Designing a minibinder against a probable molybdenum cofactor guanylyltransferase

The starting design is a helical minibinder of 86 residues that lies across helices, strands and loops of its target, a probable molybdenum cofactor guanylyltransferase from unclassified Acidobacteriota.

Target sequence, possibly a single domain: MSTAHDKPPRGSFGPQQRSGPAVASARLTTNGSISWTAAILAGGQARRLGGIDKSALVVGTSSILERQLSLLRGLTPHILIVASDRSPVRTGEIRVVADRIAGAGALGGLYTALMDAPTEQVLVIGCDMPFLDAPFLTYLMERGRDADAAVPRDARGRHPLCASYARRIAGHLHDCIMAGNLRVGDALLDLAVRELGPDELAPFNRDGRLLLNINTPDDYARARA

Starting binder: MKMTKEEFWKRAKELADEVYSTPDKDFDFDEAAKKLKDLFESFKKSHPEEVSDPIDARYEEVINKEKSKESLYYFIILLLVKYPPP

Computed backbone of the complex, before any changes:
């Protein structure tokens, strides 16, 4: 099976070119020449877990952030981390960008991701979801290709911080923020949102952990079991 | 002398760039790990309240057990995200 073990050699962390045929399994961006950006929301509000620093939580042998970066590297060359600090940085394949609008919460982070993405379609994930995987994210981004947003819903509700977004909606999000409407779910009410319900998710979510957010110490204990 | 957050960030970014740009055939994990150790230990000494137990535990895992170029690089990215300059 030609999957993750066909991933680039370790030297691919450097600025290098890859040969064409072997790239298809490592680069899913060649499907119809459509590419997308992945953005991890790692701002202050995205870090909160009852006093626990989510960005450093370890599941298995890696922190959640590291797990997500390793996963996304296999899916797209366009990776952003949206943080609440004011000091953007670029190193290697990673861009860390600062929130463009202070005090706007997760909606502000989403807005920033859309504004800084180099592509029309943007995957946005919170830094608290350790069990996302490539088959699911690939499916999500395919389902979201022609919508303003594609948002999964499981028994716990909608997950707007694990969703596909069209960059074109950034103006709408800006208007919501300026009007003081800071809830992501409310911002989506006027948009063409494709919902991926539990039946559609079932092939990807067999152990019920796919969309687990780590919000409490009990969540963390369960994720480590 | 205490290391400032600005100095830490700058040196962490320089180390991340060095690690990323070094081809695998030229990469010396022990040398890079020593640079990270010097940097991170100075930061911990200067800002003991900033380094949480999960961060410290992950550091030890990267340096002493995983010992891979990729894990070293992504750990430094974690530090850049966690400890920005003011």
């Amino acid at each position: 099976m030609s999957t993750a073990h066909d991933k680039p050699p370790r030297g691919s962390f450097g600025p290098q070119q890859r040969s064409g045929p072997a790239v298809a399994s490592a680069r899913l961006t060649t499907n119809g020449s459509i590419s997308w950006t992945a953005a991890i929301l790692a701002g202050g509000q995205a870090r909160r877990l009852g006093g626990i620093d989510k960005s450093a939580l370890v599941v298995g042998t890696s922190s959640i952030l590291e797990r997500q970066l390793s996963l996304l590297r296999g899916l797209t060359p366009h990776i952003l981390i949206v943080a609440s600090d004011r000091s953007p940085v670029r190193t290697g394949e990673i861009r860390v960008v600062a929130d463009r609008i202070a005090g706007a919460g997760a909606l502000g982070g989403l807005y920033t991701a859309l504004m800084d993405a180099p592509t029309e379609q943007v995957l946005v994930i919170g830094c608290d979801m350790p069990f996302l995987d490539a088959p699911f994210l690939t499916y999500l981004m395919e389902r979201g290709r022609d919508a303003d947003a594609a948002v999964p819903r499981d028994a716990r509700g909608r997950h707007p911080l694990c969703a596909s977004y069209a960059r074109r909606i950034a103006g709408h999000l800006h208007d919501c923020i300026m009007a003081g409407n800071l809830r992501v779910g409310d911002a989506l009410l006027d948009l063409a949102v494709r919902e991926l319900g539990p039946d559609e998710l079932a092939p990807f979510n067999r152990d019920g952990r796919l969309l687990l957010n780590i919000n409490t110490p009990d969540d963390y204990a369960r994720a480590r079991a | 002398m205490k290391m400032t957050k600005e100095e830490f960030w700058k040196r962490a970014k320089e180390l991340a760039d060095e690690v990323y740009s070094t081809p695998d055939k030229d990469f010396d994990f022990d040398e890079a790990a020593k640079k990270l150790k010097d940097l991170f230990e100075s930061f911990k000494k200067s800002h003991p309240e900033e380094v949480s137990d999960p961060i410290d535990a992950r550091y030890e895992e990267v340096i002493n057990k995983e010992k891979s170029k990729e894990s070293l690089y992504y750990f430094i990215i974690l530090l850049l995200v966690k400890y920005p300059p003011p």

Binder helix 4 supplies the middle of the interface, setting Tyr73, Tyr74, Ile77, Leu78 and Val81 against a nonpolar patch formed by target Leu65, Leu69, Ile81 and Ile94. Helix 1 covers target Val89 and Thr91, while Arg58 on helix 3 pairs with target Glu66. All structures and binding changes here are computed, and none comes from a laboratory measurement.

Each mutant is built on and compared with the baseline, the best design up to that point. Replacements are always in the binder.

1. Q: What happens with Lys69→Phe and Pro85→His? Lys69 on helix 4 rests against target Phe13, and Pro85 in the tail grazes target Ser87.
A: The mutant is predicted to bind far worse. It has no reliable placement on the target, so contacts cannot show which replacement is responsible.

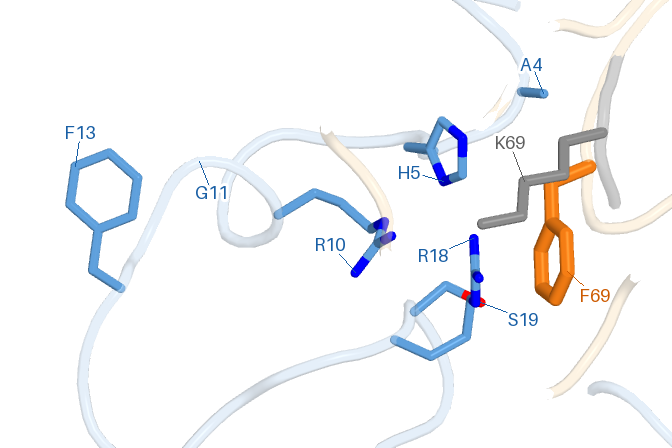
Lys69→Phe is shown with the old side chain gray, the new one orange and target residues, including Gly11 and Phe13, blue. Each close-up shows one of several predicted models, with close polar atoms joined by dashes; the description keeps to bonds found in a majority of the models.

2. Q: How do Asp24→Ser and Glu70→Tyr fare? Loop residue Asp24 touches target Gly11, while Glu70 on helix 4 meets target Phe13 and hydrogen-bonds to target Ser70.
A: The modelled interface deteriorates sharply, leaving no dependable pose. A bulky, neutral ring may be a poor substitute for glutamate at this polar site, though the loop replacement could also matter.

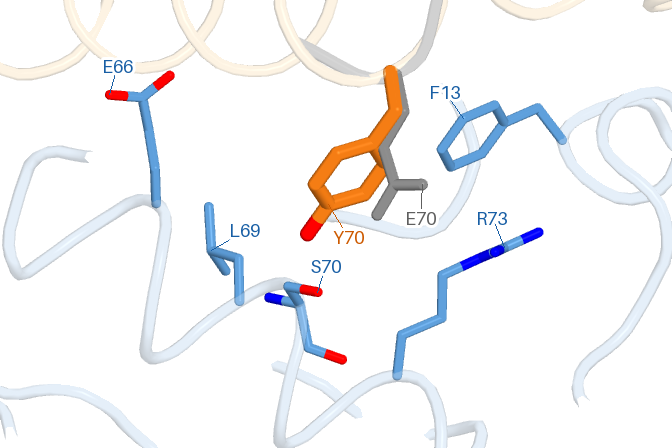
Glu70→Tyr is overlaid on the baseline pose near target Phe13, Ser70 and Arg73.

3. Q: What follows from Asp17→Glu and Ile55→Thr? Asp17 on helix 1 hydrogen-bonds to target Thr91, and Ile55 on helix 3 lies against target Ala56.
A: This is expected to be a much weaker binder. Both new side chains only skim the target, and hydrogen bonds to target Thr61 and Ser70 also disappear. Glutamate may be too long for the original hydrogen bond, and threonine offers less nonpolar surface than isoleucine.

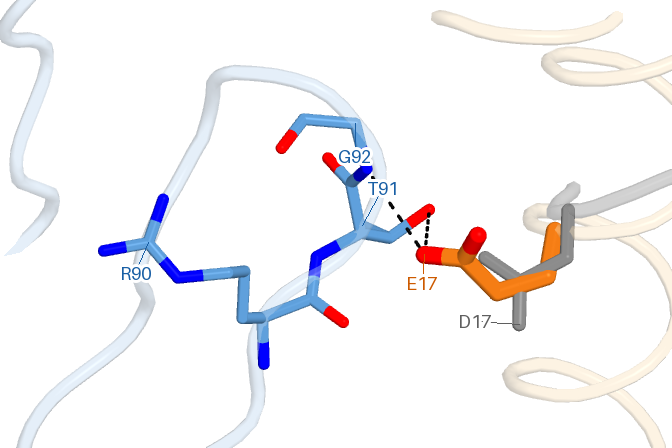
Asp17→Glu appears beside target Arg90, Thr91 and Gly92.

4. Q: What do Tyr20→Gln and Glu66→Asn do? Tyr20 on helix 1 contacts target Phe13, Gly14, Pro15 and Gly92, and binder Glu66 on helix 3 hydrogen-bonds to target Thr61.
A: The pair is predicted to impair binding greatly, and the binder's position becomes uncertain. Losing the broad tyrosine ring is a plausible cause, but its effect is not isolated.

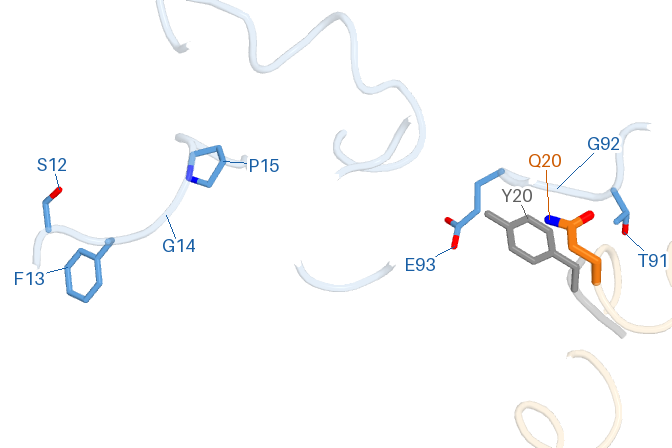
Tyr20→Gln is drawn with target Phe13, Gly14, Pro15 and Gly92.

5. Q: What about Phe75→Tyr and Val81→Ala, both on helix 4? Phe75 brushes target Glu66. Val81 sits against target Leu65 and Ile81, and its backbone hydrogen-bonds to target Arg47.
A: The mutant is predicted to bind much worse, with no trustworthy pose. Alanine may leave the nonpolar patch underfilled, although the added hydroxyl at position 75 could contribute.

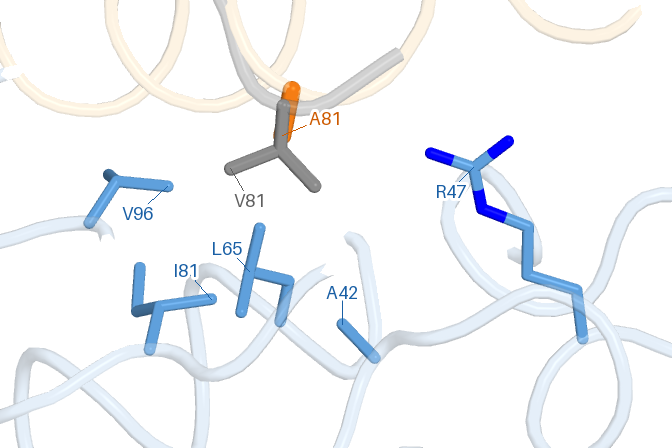
Val81→Ala is laid onto the baseline pose near target Arg47, Leu65 and Ile81.

6. Q: What comes of Glu61→Asn and Lys82→Ile? Glu61 on helix 3 grazes target Thr61, and Lys82 on helix 4 forms a salt bridge with target Asp53.
A: The modelled interface improves greatly, and this mutant becomes the baseline. Ile82 gives up the salt bridge but lies against target Asp53 and Ala56, while Asn61 still only grazes target Thr61. Binder Ser52 gains contact with target Ile52. Extending the nonpolar face of helix 4 may be worth more than the charge pair, though removing the charge at position 61 could also help.

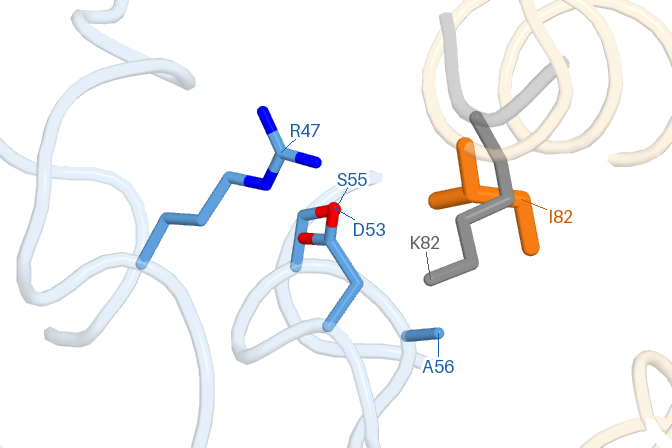
Lys82→Ile is shown with target Asp53, Ser55 and Ala56.

7. Q: How does the design respond to Ile55→Phe and Val81→Leu? Ile55 touches target Ala56. Val81 meets target Leu65 and Ile81, its backbone now hydrogen-bonded to target Arg86.
A: A much weaker binder is expected. Leu81 keeps those contacts and adds target Ala42, but Phe55 finds no steady partner and binder Ser52 leaves target Ile52. Either larger side chain may disturb the fit, so an added contact need not mean a gain.

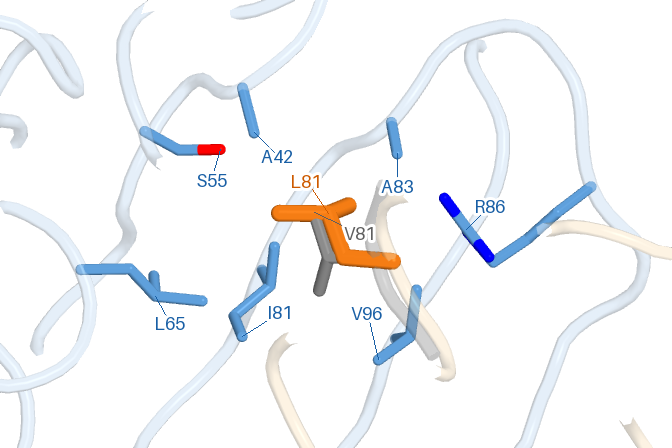
Val81→Leu appears among target Ala42, Leu65, Ile81 and Arg86.

8. Q: What is the effect of Leu78→Phe and Ile82→Arg on helix 4? Leu78 contacts target Ala56 and Leu65, and Ile82 contacts target Asp53 and Ala56.
A: The modelled interface deteriorates. Phe78 additionally reaches target Ser55 and Ser63, while Arg82 restores the salt bridge to target Asp53 but loses Ala56. This fits a preference for nonpolar packing at position 82, although the ring at 78 may also be too bulky.

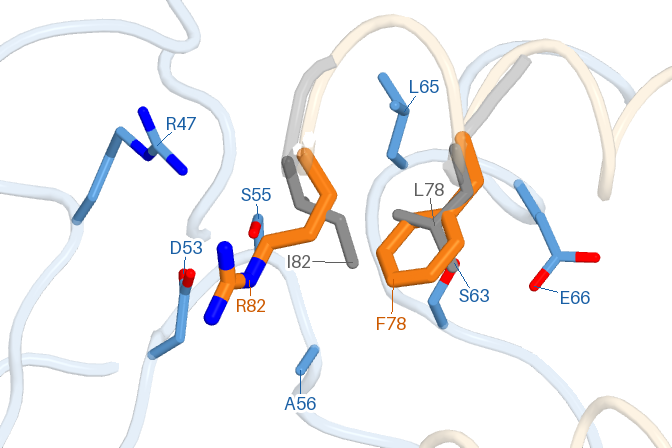
Leu78→Phe and Ile82→Arg are drawn with target Asp53, Ala56 and Leu65.

9. Q: Where do Ser52→Leu and Asn61→Ser lead? Loop residue Ser52 rests on target Ile52, and Asn61 lightly touches target Thr61.
A: Predicted binding is about the same, and the baseline stays. Leu52 keeps the contact with target Ile52, Ser61 has no steady partner, and binder Tyr20 gains a hydrogen bond to target Glu93. Both replaced positions seem tolerant.

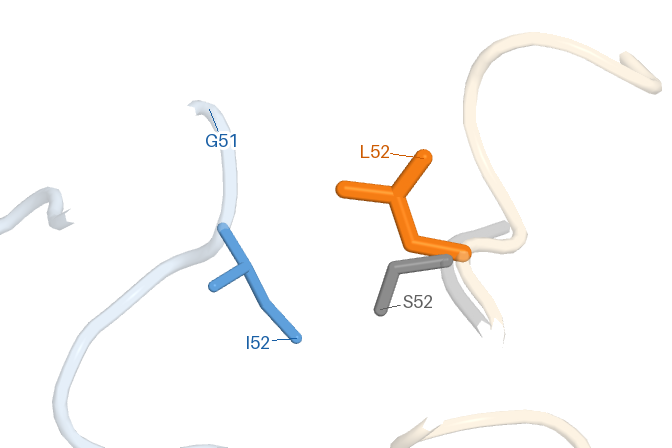
Ser52→Leu is shown beside target Gly51 and Ile52.

10. Q: What happens with Trp9→Phe and Asp56→Lys? Trp9 on helix 1 leans on target Val89, while Asp56 on helix 3 has no consistent target contact.
A: The pair is predicted to improve binding, and both replacements enter the baseline. Phe9 still meets target Val89, and Lys56 stays out of contact. Binder Tyr20 gains a hydrogen bond to target Glu93, and binder Pro85 settles against target Ser87. The smaller ring evidently suffices, but the contacts do not clearly explain the gain.

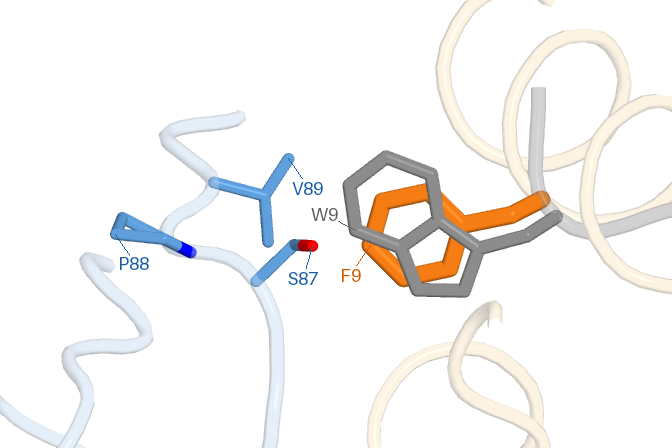
Trp9→Phe appears with target Ser87, Pro88 and Val89.

11. Q: How do Tyr20→Asn and Leu78→Tyr fare? Tyr20 touches target Gly92 and hydrogen-bonds to target Glu93, while Leu78 lies on target Ala56 and Leu65.
A: The mutant is predicted to bind far worse. Asn20 scarcely reaches the target, Tyr78 trades target Ala56 for Ser63, and binder Ile82 loses target Asp53. Asparagine is probably too short, and a large, polar-tipped ring may fit poorly at position 78.

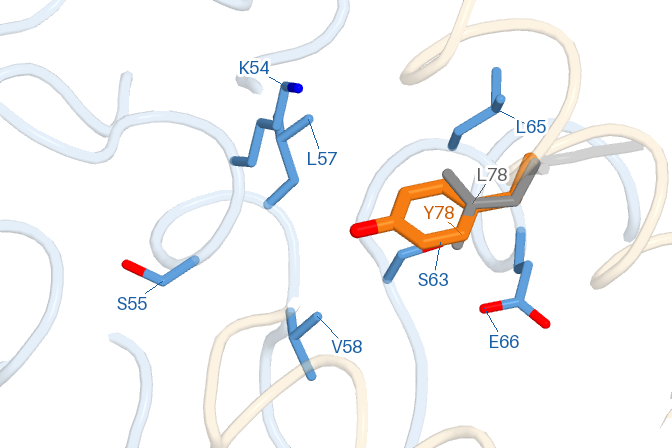
Leu78→Tyr is drawn near target Ser55, Ser63 and Leu65.

12. Q: What do the loop replacements Asp24→Glu and Ser52→Pro do? Asp24 now has no steady target contact, and Ser52 touches target Ile52.
A: The modelled interface is about as good as before, so neither is kept. Glu24 remains free and Pro52 meets target Ile52, suggesting that this contact accepts quite different side chains.

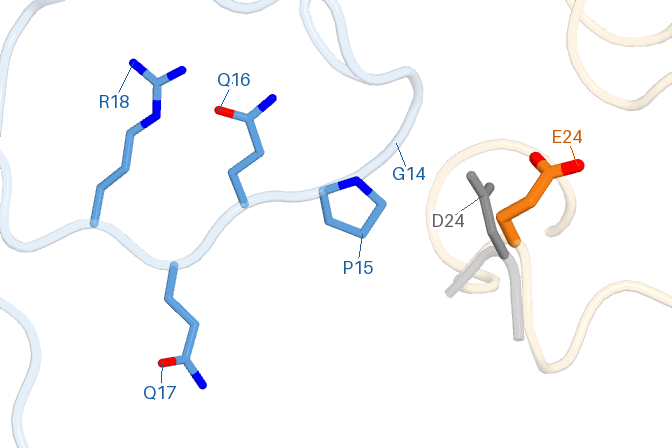
Asp24→Glu is shown with target Gly14 through Arg18.

13. Q: What follows from Arg58→Leu and Tyr74→His? Arg58 lies along target Thr61 and Ser62, hydrogen-bonds to the Thr61 backbone and forms a salt bridge with target Glu66. Tyr74 on helix 4 contacts target Glu66, Leu69, Ser70 and Ile94.
A: The modelled interface deteriorates severely, and no reliable pose emerges. Leucine cannot make arginine's polar bonds, and histidine may be too polar for the surface around target Leu69. Either could account for the loss.

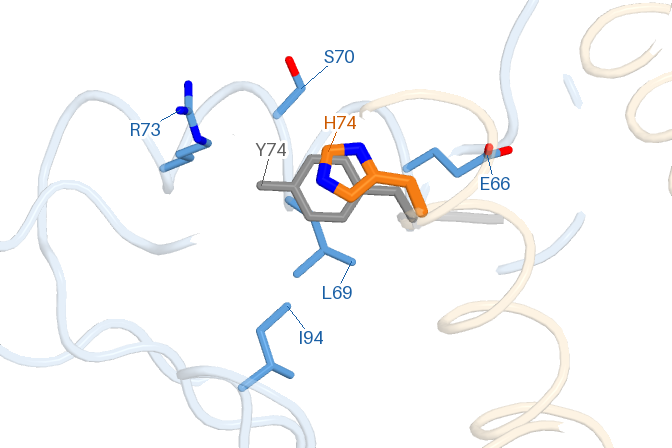
Tyr74→His is overlaid on the baseline pose near target Leu69, Ser70 and Ile94.

14. Q: What about Ser52→Ala and Tyr74→Leu? Ser52 meets target Ile52, and Tyr74 covers target Glu66, Leu69, Ser70 and Ile94.
A: This mutant is expected to be a stronger binder and becomes the baseline. Ala52 keeps target Ile52, and Leu74 touches target Leu69 and Ser70. Target Arg73 gains a salt bridge with binder Glu70 and packing from binder Tyr73. A compact nonpolar residue at 74 may let these neighbours engage, though alanine could share the credit.

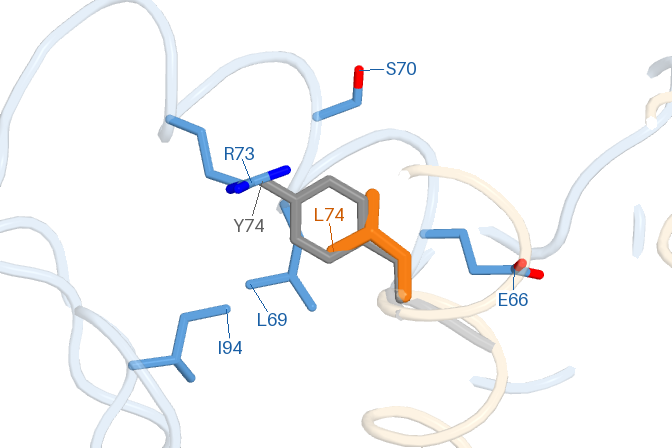
Tyr74→Leu appears beside target Leu69, Ser70 and Arg73.

15. Q: What comes of Asn61→Gln and Leu78→Met? Asn61 skims target Thr61, and Leu78 rests on target Ala56 and Leu65.
A: Predicted binding hardly changes, and the baseline stands. Gln61 makes fuller contact with target Thr61, and Met78 keeps leucine's partners. A flexible nonpolar chain appears to be an adequate substitute there.

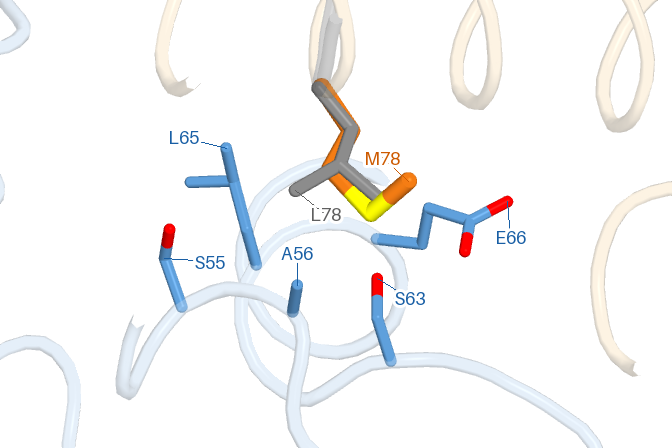
Leu78→Met is drawn with target Ser55, Ala56 and Leu65.

16. Q: What is the effect of Arg58→Thr and Pro86→Tyr? Arg58 holds target Glu66 and the Thr61 backbone, while the terminal Pro86 brushes target Arg86.
A: The pair is predicted to impair binding. Thr58 makes only glancing contacts, Tyr86 grazes target Asp85, and binder Ile82 loses target Ala56. Binder Asn61 takes up a hydrogen bond to the target Thr61 backbone, but this probably cannot offset the loss of arginine's salt bridge and packing.

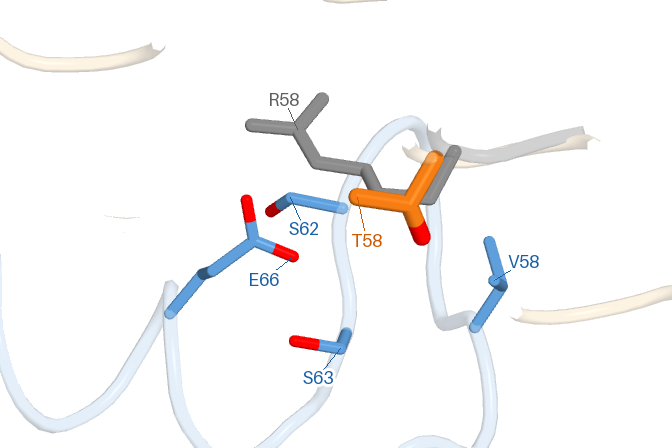
Arg58→Thr is shown near target Ser62 and Glu66, with the old binder laid onto the new pose.

17. Q: How does the design respond to Glu6→Lys on helix 1 and Glu31→Lys on helix 2? Neither glutamate makes steady contact with the target.
A: It is predicted to bind about equally well, and the replacements are not kept. Neither lysine engages the target, which likely explains why reversing these charges matters little.

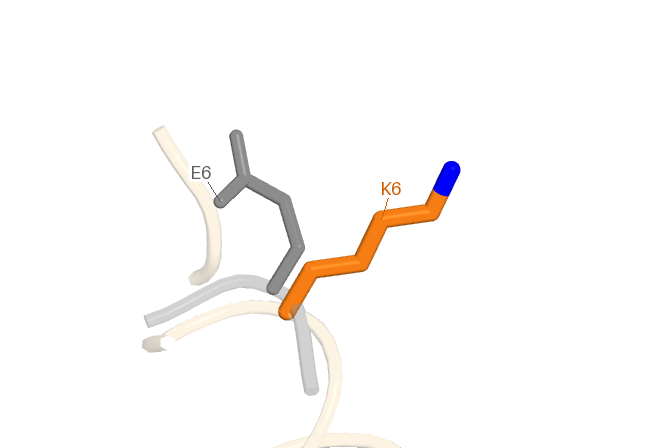
Glu6→Lys is shown with no target residue near enough to draw.

The best design is mutant 14, which is predicted to bind far better than the start and has a confidently modelled interface. It carries Trp9→Phe, Ser52→Ala, Asp56→Lys, Glu61→Asn, Tyr74→Leu and Lys82→Ile.

Final binder: MKMTKEEFFKRAKELADEVYSTPDKDFDFDEAAKKLKDLFESFKKSHPEEVADPIKARYENVINKEKSKESLYLFIILLLVIYPPP

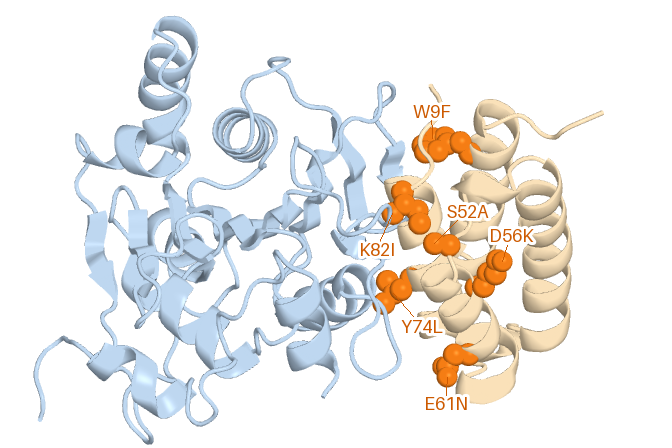
The final complex shows the target in pale blue and the binder in pale orange, with side chains that differ from the start as orange spheres.

Against this target, the predictions favor a largely aliphatic face on helix 4. Binder Leu74, Ile77, Leu78 and Val81 cover the patch around target Leu65 and Leu69, and binder Ile82 extends that face to target Ala56. Polar anchors surround it: binder Arg58 pairs with target Glu66, binder Glu70 pairs with target Arg73, and binder Asp17 and Tyr73 hydrogen-bond to target Thr91. The favored designs also keep Ile55 and aromatic rings at binder positions 9 and 20. Position 78 accepts methionine, position 52 takes varied side chains, and position 61 takes several neutral polar ones.

Because replacements come in pairs, preferences at single positions remain inferences. With that limit, the predictions argue against shortening binder Arg58 or Tyr20, lengthening Asp17, resizing Ile55 or Val81, placing aromatic rings at 70 or 78 or histidine at 74, and returning a positive charge to 82.